Scientist: The target is the sulfurtransferase TusA from Alphaproteobacteria: MNPVRYDLRGLKCPLPVMKTRRKLAAMTSGTLVLVDTSDPMAVIDMPHFCNEDGHELVATEKTEDGHRFLIRKR

The starting nanobody, numbered sequentially along its chain, is: EVQLVESGGGLVQAGGSLRLSCVASGITDANRAMAWYRQPPGNERDWVATIFGEKTYYADSVKGRFTVSRDNAKNTLYLQMNSLEPEDTATYYCWDFRDLIWGQGTLVTVSS

The predicted pose of the binder on its target:
Amino acid sequence: MNPVRYDLRGLKCPLPVMKTRRKLAAMTSGTLVLVDTSDPMAVIDMPHFCNEDGHELVATEKTEDGHRFLIRKR
Amino acid sequence: EVQLVESGGGLVQAGGSLRLSCVASGITDANRAMAWYRQPPGNERDWVATIFGEKTYYADSVKGRFTVSRDNAKNTLYLQMNSLEPEDTATYYCWDFRDLIWGQGTLVTVSS
Repeated sequence: MNPVRYDLRGLKCPLPVMKTRRKLAAMTSGTLVLVDTSDPMAVIDMPHFCNEDGHELVATEKTEDGHRFLIRKR
Repeated sequence: EVQLVESGGGLVQAGGSLRLSCVASGITDANRAMAWYRQPPGNERDWVATIFGEKTYYADSVKGRFTVSRDNAKNTLYLQMNSLEPEDTATYYCWDFRDLIWGQGTLVTVSS
């Protein structure tokens, strides 16, 4: 299936991690989610969140407005 | 803007191998994350593999049989598919994660 796109641009710490955690909790294992962020702290917070919750951070890309993360729910 | 063109699809017997290519134009950063997806007939597009820098990731259904790789000098992404099964029949798409660009796809048919 196509990655679920979740646009969290405009949100500030702690909201991008909190909303991503909630989104992933509702999904089945192995599902990929694409998360867009604009908060500068997300580049630090999102990898930490994935490590804490046991999810796989598959890719990170810098975008025009911030960063984009590809996360595989484990 | 990045444009992606897949090739290498075709008809192959079960147990066979194919190598798919995805030539990317307009790329200036060879480290961007890229992926292969596939769409079996009558089904949704499924993730197959991702390459990001030197790291590779695979769907469980293809792990051990498929290998994703990249030749940065040629701006080309590859998918080596070994031990093909009829269930691998699909249109295979190249995908650029940075710009969310899809290729047009290349059809792979695996016959028994």

Colleague: All structures and binding outcomes here are computational estimates, and none has been measured.

Scientist: The first step is F52Q in the binder's CDR2, where the phenylalanine rests against target A59 and T60. What happens?

Colleague: The variant ranks higher and becomes the parent sequence. Q52 hydrogen-bonds to the backbone of target T60, though binder T50 loses contact with target V58. An amide probably suits this strand's available backbone better than a ring does.

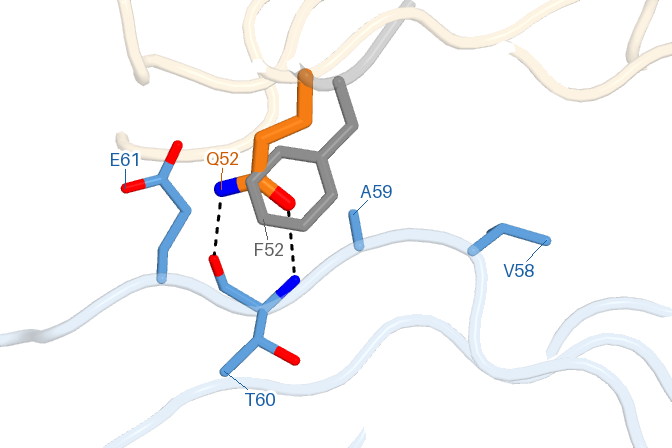
F52Q beside target V58 to E61, with the old side chain gray, the new one orange and target residues blue. Each close-up shows one of several predicted models, with close polar atoms joined by dashes; the text goes by what most predictions agree on, which may be fewer bonds.

Scientist: Next is F97V in CDR3. F97 reaches widely, to target L34, A59 to E61 and R68 to L70.

Colleague: This is expected to be a much stronger binder, and it is carried forward. V97 touches only target E61, while binder T50 regains target V58. Perhaps the ring crowds the interface, and a smaller side chain lets the surfaces settle together.

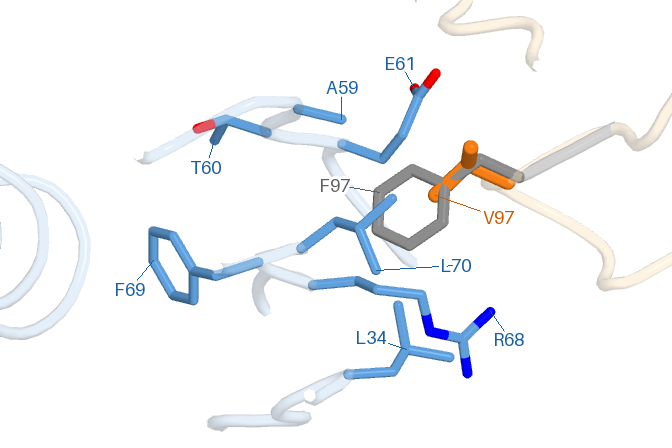
F97V among target L34, A59 to E61 and R68 to L70.

Scientist: What about Y57H in CDR2, where the tyrosine lies against target E56 and V58?

Colleague: It ranks about level, so the parent sequence stays. Histidine keeps both contacts, suggesting that either ring serves.

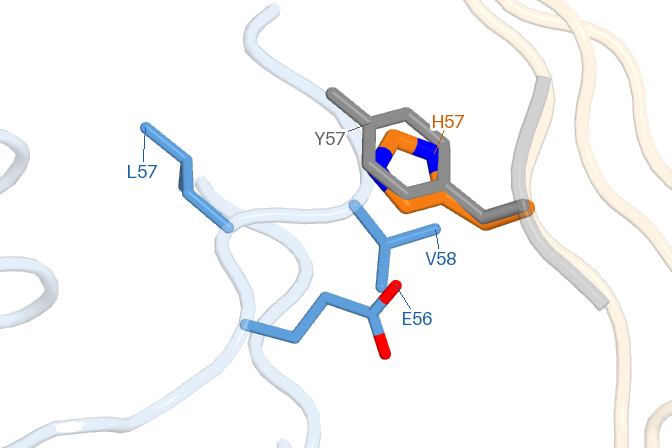
Y57H alongside target E56, L57 and V58.

Scientist: And D99E, at a CDR3 residue that only grazes target R68?

Colleague: The ranking hardly moves, and D99 stays. The longer acid still just brushes R68, apparently too peripheral to matter.

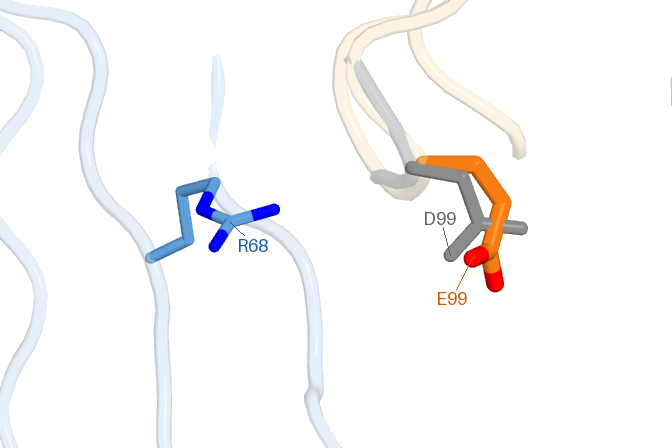
D99E near target R68.

Scientist: Its neighbor R98 lies against target E61, forms a salt bridge with it, and makes a backbone hydrogen bond to target R68. What does R98D do?

Colleague: It ranks far lower and is dropped. No reliable binding pose emerges, so the new contacts are unknown, but an acid facing E61 would plausibly turn attraction into repulsion.

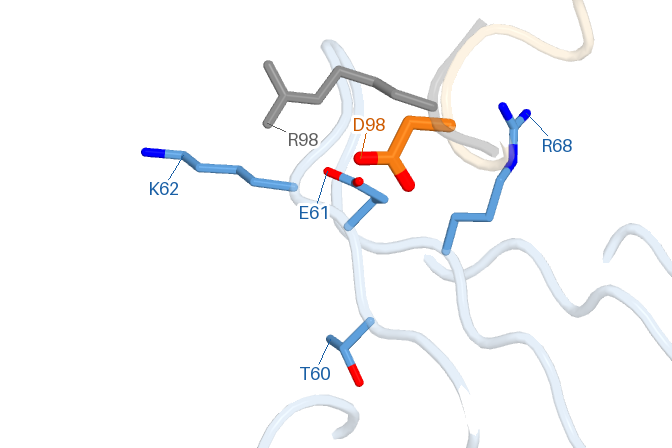
R98D laid onto the parent's pose, near target E61 and R68.

Scientist: Back at the binder residue that skims target R68, how does D99N fare?

Colleague: Much like the parent sequence, which is retained. Asparagine makes the same marginal contact, so charge seems unimportant here.

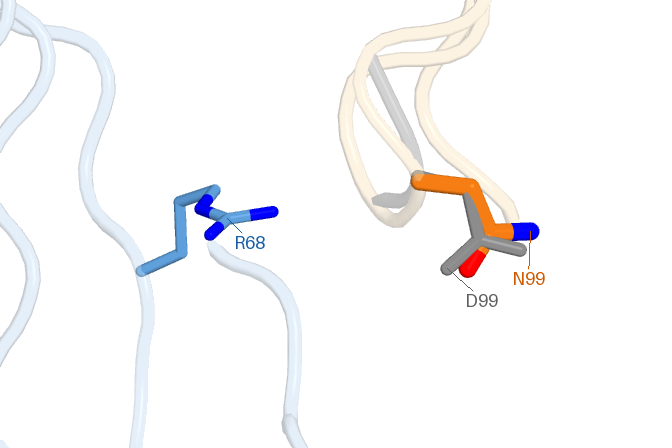
D99N next to target R68.

Scientist: This step pairs R32K and A33D in CDR1. Binder R32 scarcely reaches target E61, while A33 sits against it and hydrogen-bonds to it through the backbone.

Colleague: The pair is expected to be a much weaker binder, and neither substitution is kept. The pose is uncertain. Aspartate could crowd or repel E61, but its effect can't be separated from the lysine's.

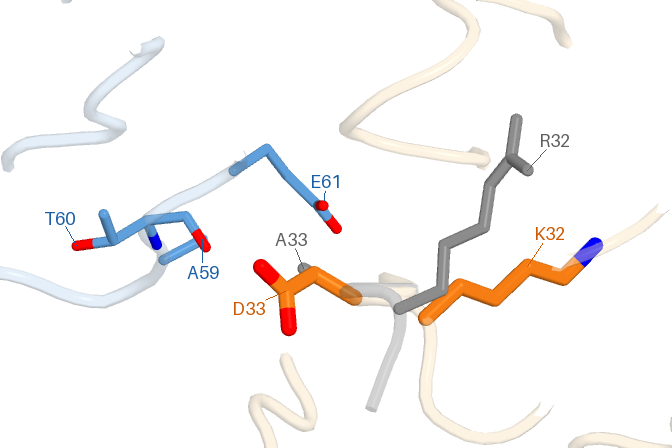
R32K and A33D laid onto the parent's pose, by target A59, T60 and E61.

Scientist: What if binder V97, which touches target E61, shrinks through V97A?

Colleague: That ranks far lower, so valine stays. A97 makes a backbone hydrogen bond to target R68 but loses E61, and binder T50 leaves target V58. Alanine is probably too small to fill the space.

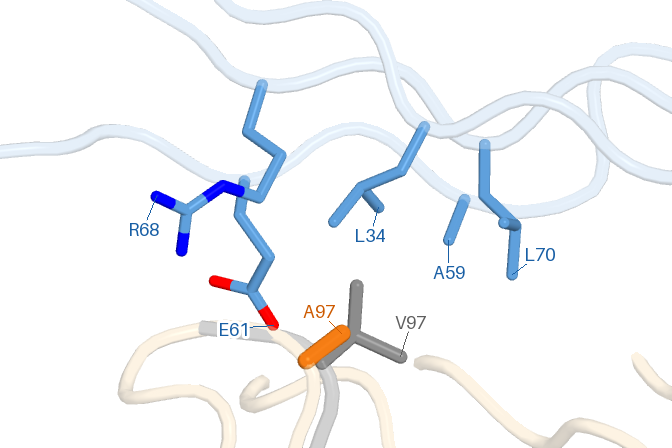
V97A with target L34, A59, E61, R68 and L70.

Scientist: How about R98Y, replacing the arginine that pairs with target E61 and bonds to target R68?

Colleague: A much weaker binder is expected, and R98 remains. Tyrosine preserves the contact with E61 and the backbone bond to R68, but not the salt bridge. With the aspartate result, this suggests a preference for a flexible, positive side chain.

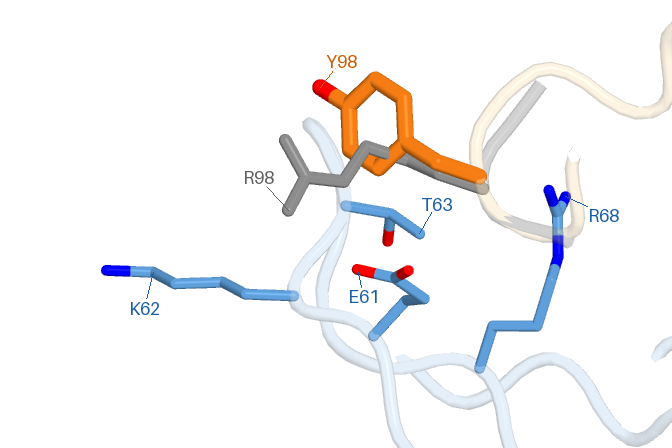
R98Y beside target E61, K62, T63 and R68.

Scientist: Then comes A33Y, at the alanine that nestles against target E61 and bonds to it through its backbone.

Colleague: It ranks far below the parent sequence and is discarded. No dependable pose is found; there is likely no room for a ring so close to the target.

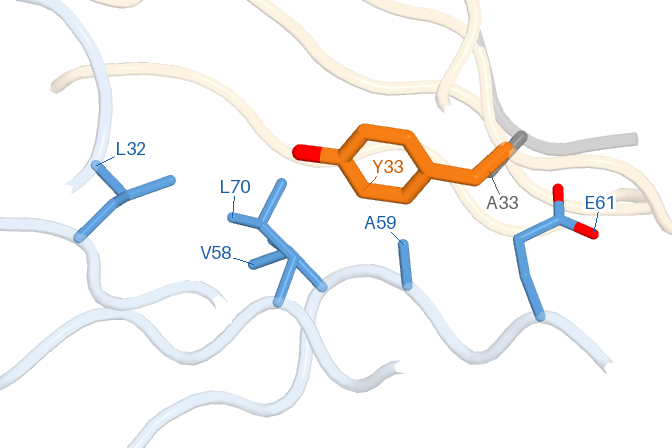
A33Y laid onto the parent's pose, near target V58, A59, E61 and L70.

Scientist: Now M34L together with Y57H. Binder M34, in CDR1, has no stable target contact, and Y57 lies against target E56 and V58.

Colleague: Together they rank higher and form the new parent sequence. H57 touches only target V58, and binder Q52 gains target A59. Since Y57H alone is neutral, M34L seems to contribute, perhaps in concert with it. The leucine has no steady target contact either, so the contacts don't explain how.

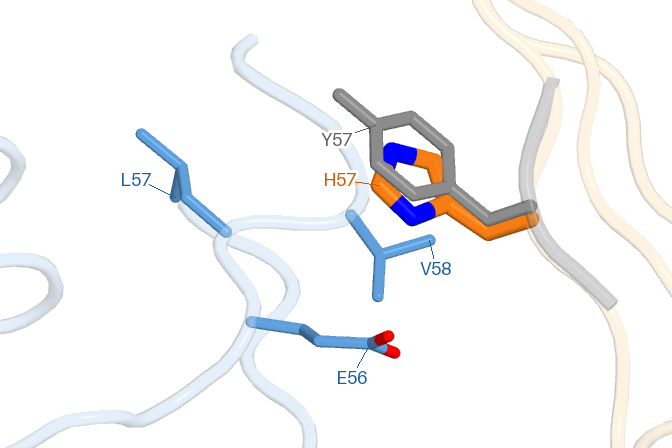
Y57H next to target E56, L57 and V58.

Scientist: Binder Q52 now touches target A59 and bonds to the backbone of target T60. What follows from Q52D?

Colleague: It is expected to be a weaker binder, so glutamine stays. Aspartate keeps both interactions but brings a negative charge close to target E61, the likely cost.

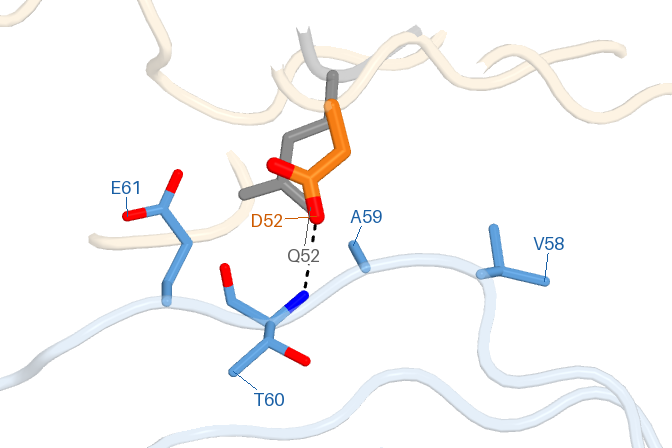
Q52D facing target V58 to E61.

Scientist: Consider A33V with Q52F, changing the alanine bonded to target E61 and the glutamine bonded to target T60.

Colleague: The combination ranks far lower and is set aside. V33 contacts target A59 and E61, F52 only brushes T60, and both hydrogen bonds disappear. Either loss could matter; this step can't apportion them.

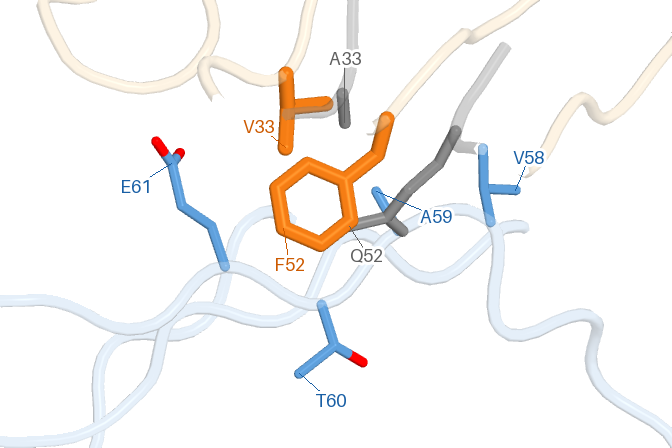
A33V and Q52F along target V58 to E61.

Scientist: What about H57Y plus L100F? Binder H57 rests on target V58, and L100, in CDR3, on target R5 and R68.

Colleague: The parent sequence stays, as this variant ranks far lower. Y57 regains target E56, F100 leaves R68 to lie against target P3, R5 and L34, and binder Q52 loses target A59. The added bulk may shift the fit, but neither substitution is isolated on this parent.

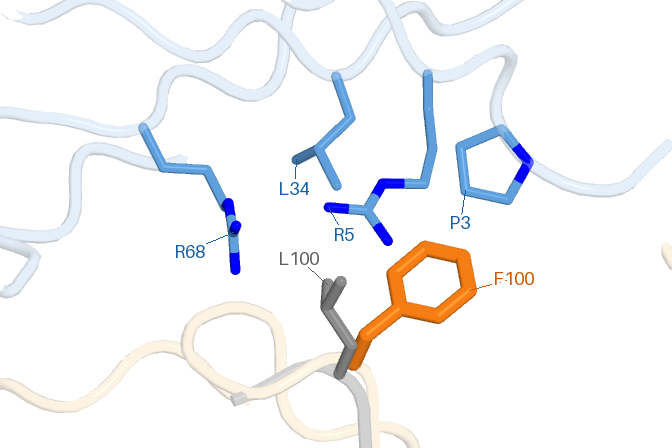
L100F among target P3, R5, L34 and R68.

Scientist: And A30P, at a CDR1 position with no lasting target contact?

Colleague: The rank is essentially unchanged, and it isn't adopted. Proline also stays off the target. The salt bridge from binder R98 to target E61 drops out, though, so that bridge may not be the whole reason arginine is favored.

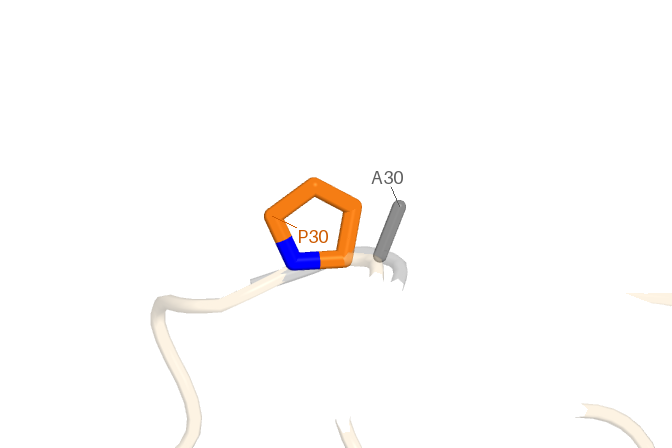
A30P, with no target residue close enough to be drawn.

Scientist: Binder T50 and H57, both in CDR2, touch target V58. What do T50H and H57L do together?

Colleague: They are expected to make a much weaker binder and aren't kept. H50 hydrogen-bonds to the backbone of V58 and touches it and target A59, L57 still meets V58, and binder K55 bonds to the target's L57 backbone. These added contacts don't explain the drop, and either substitution could be responsible.

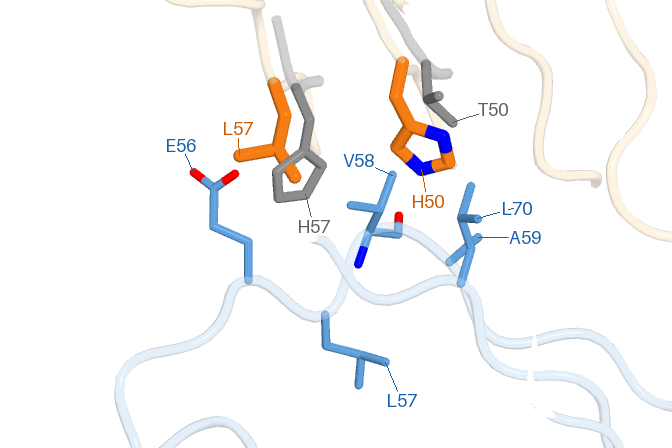
T50H and H57L by target E56 to A59 and L70.

Scientist: The binder's own A59, in CDR2, just reaches target R72. How does A59D turn out?

Colleague: It ranks about the same, leaving the parent sequence in place. D59 forms a salt bridge with R72, which may add little because binder D60 already pairs with that arginine.

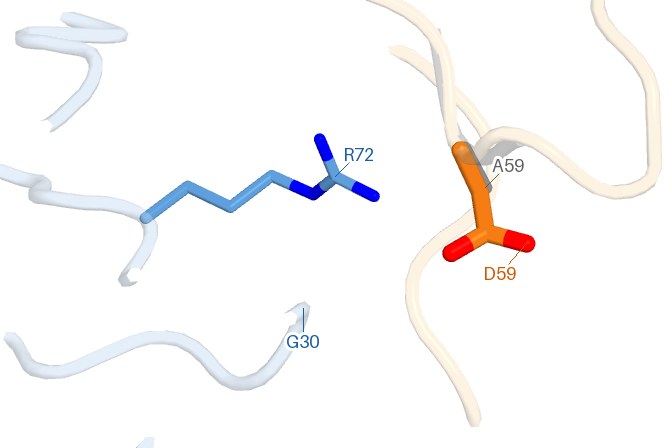
Binder A59D near target G30 and R72.

Scientist: What about V97Y, replacing the valine against target E61?

Colleague: It ranks far lower and is not kept. Y97 reaches target L34 and L70 and makes a backbone bond to target R68, but binder W95 loses target L34 and binder L100 loses target R5. Like phenylalanine, the ring probably takes too much room.

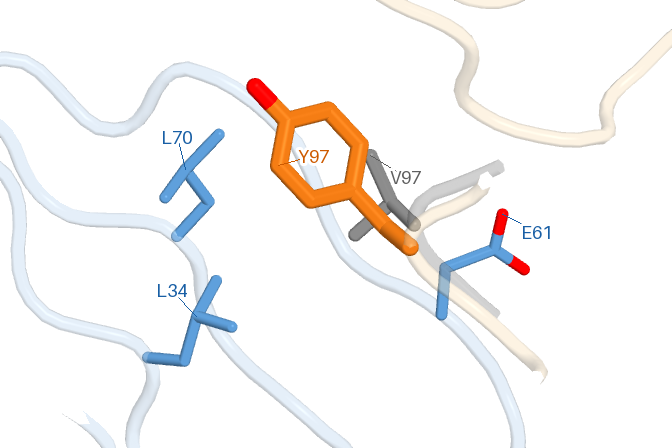
V97Y among target L34, E61 and L70.

Scientist: Which design is best overall?

Colleague: The one carrying M34L, F52Q, Y57H and F97V. It has a confidently predicted interface and is expected to be a much stronger binder than the starting nanobody: EVQLVESGGGLVQAGGSLRLSCVASGITDANRALAWYRQPPGNERDWVATIQGEKTHYADSVKGRFTVSRDNAKNTLYLQMNSLEPEDTATYYCWDVRDLIWGQGTLVTVSS

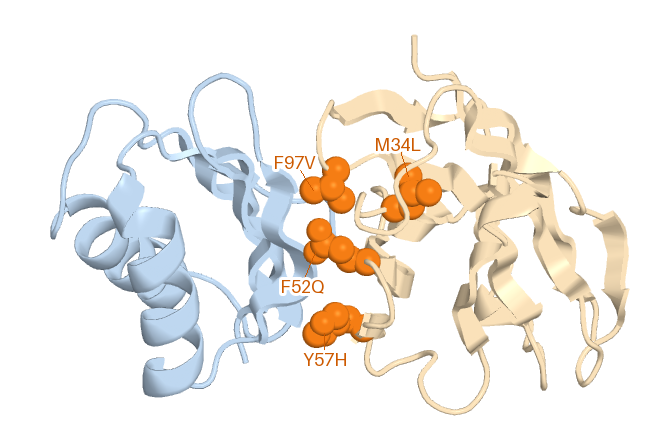
The final complex, with the target pale blue, the binder pale orange and the changed side chains as orange spheres.

Scientist: So what does this target want from a binder?

Colleague: The predictions favor a close fit around target E61, with a small alanine at binder position 33, a medium-sized valine at 97 and arginine at 98. Along target V58 to T60, they favor a neutral hydrogen-bonding glutamine at binder 52, with T50 and H57 alongside and leucine at 34 away from the contact surface.

Other contacts persist, though no step tests them alone. Binder Y37 and W95 cover target P3, with W95 also on target L34. Binder R45 and D46 bond to the backbone of target M1, binder W47 and D60 meet target R72, and binder L100 lies on target R5 and R68.

The substitutions tried at binder 30, 59 and 99 make little difference. The predictions argue against acids near target E61, rings at binder 33, 97 or 98, and shrinking 97 to alanine. They favor side chains that fit the available space over those that simply touch more of the target.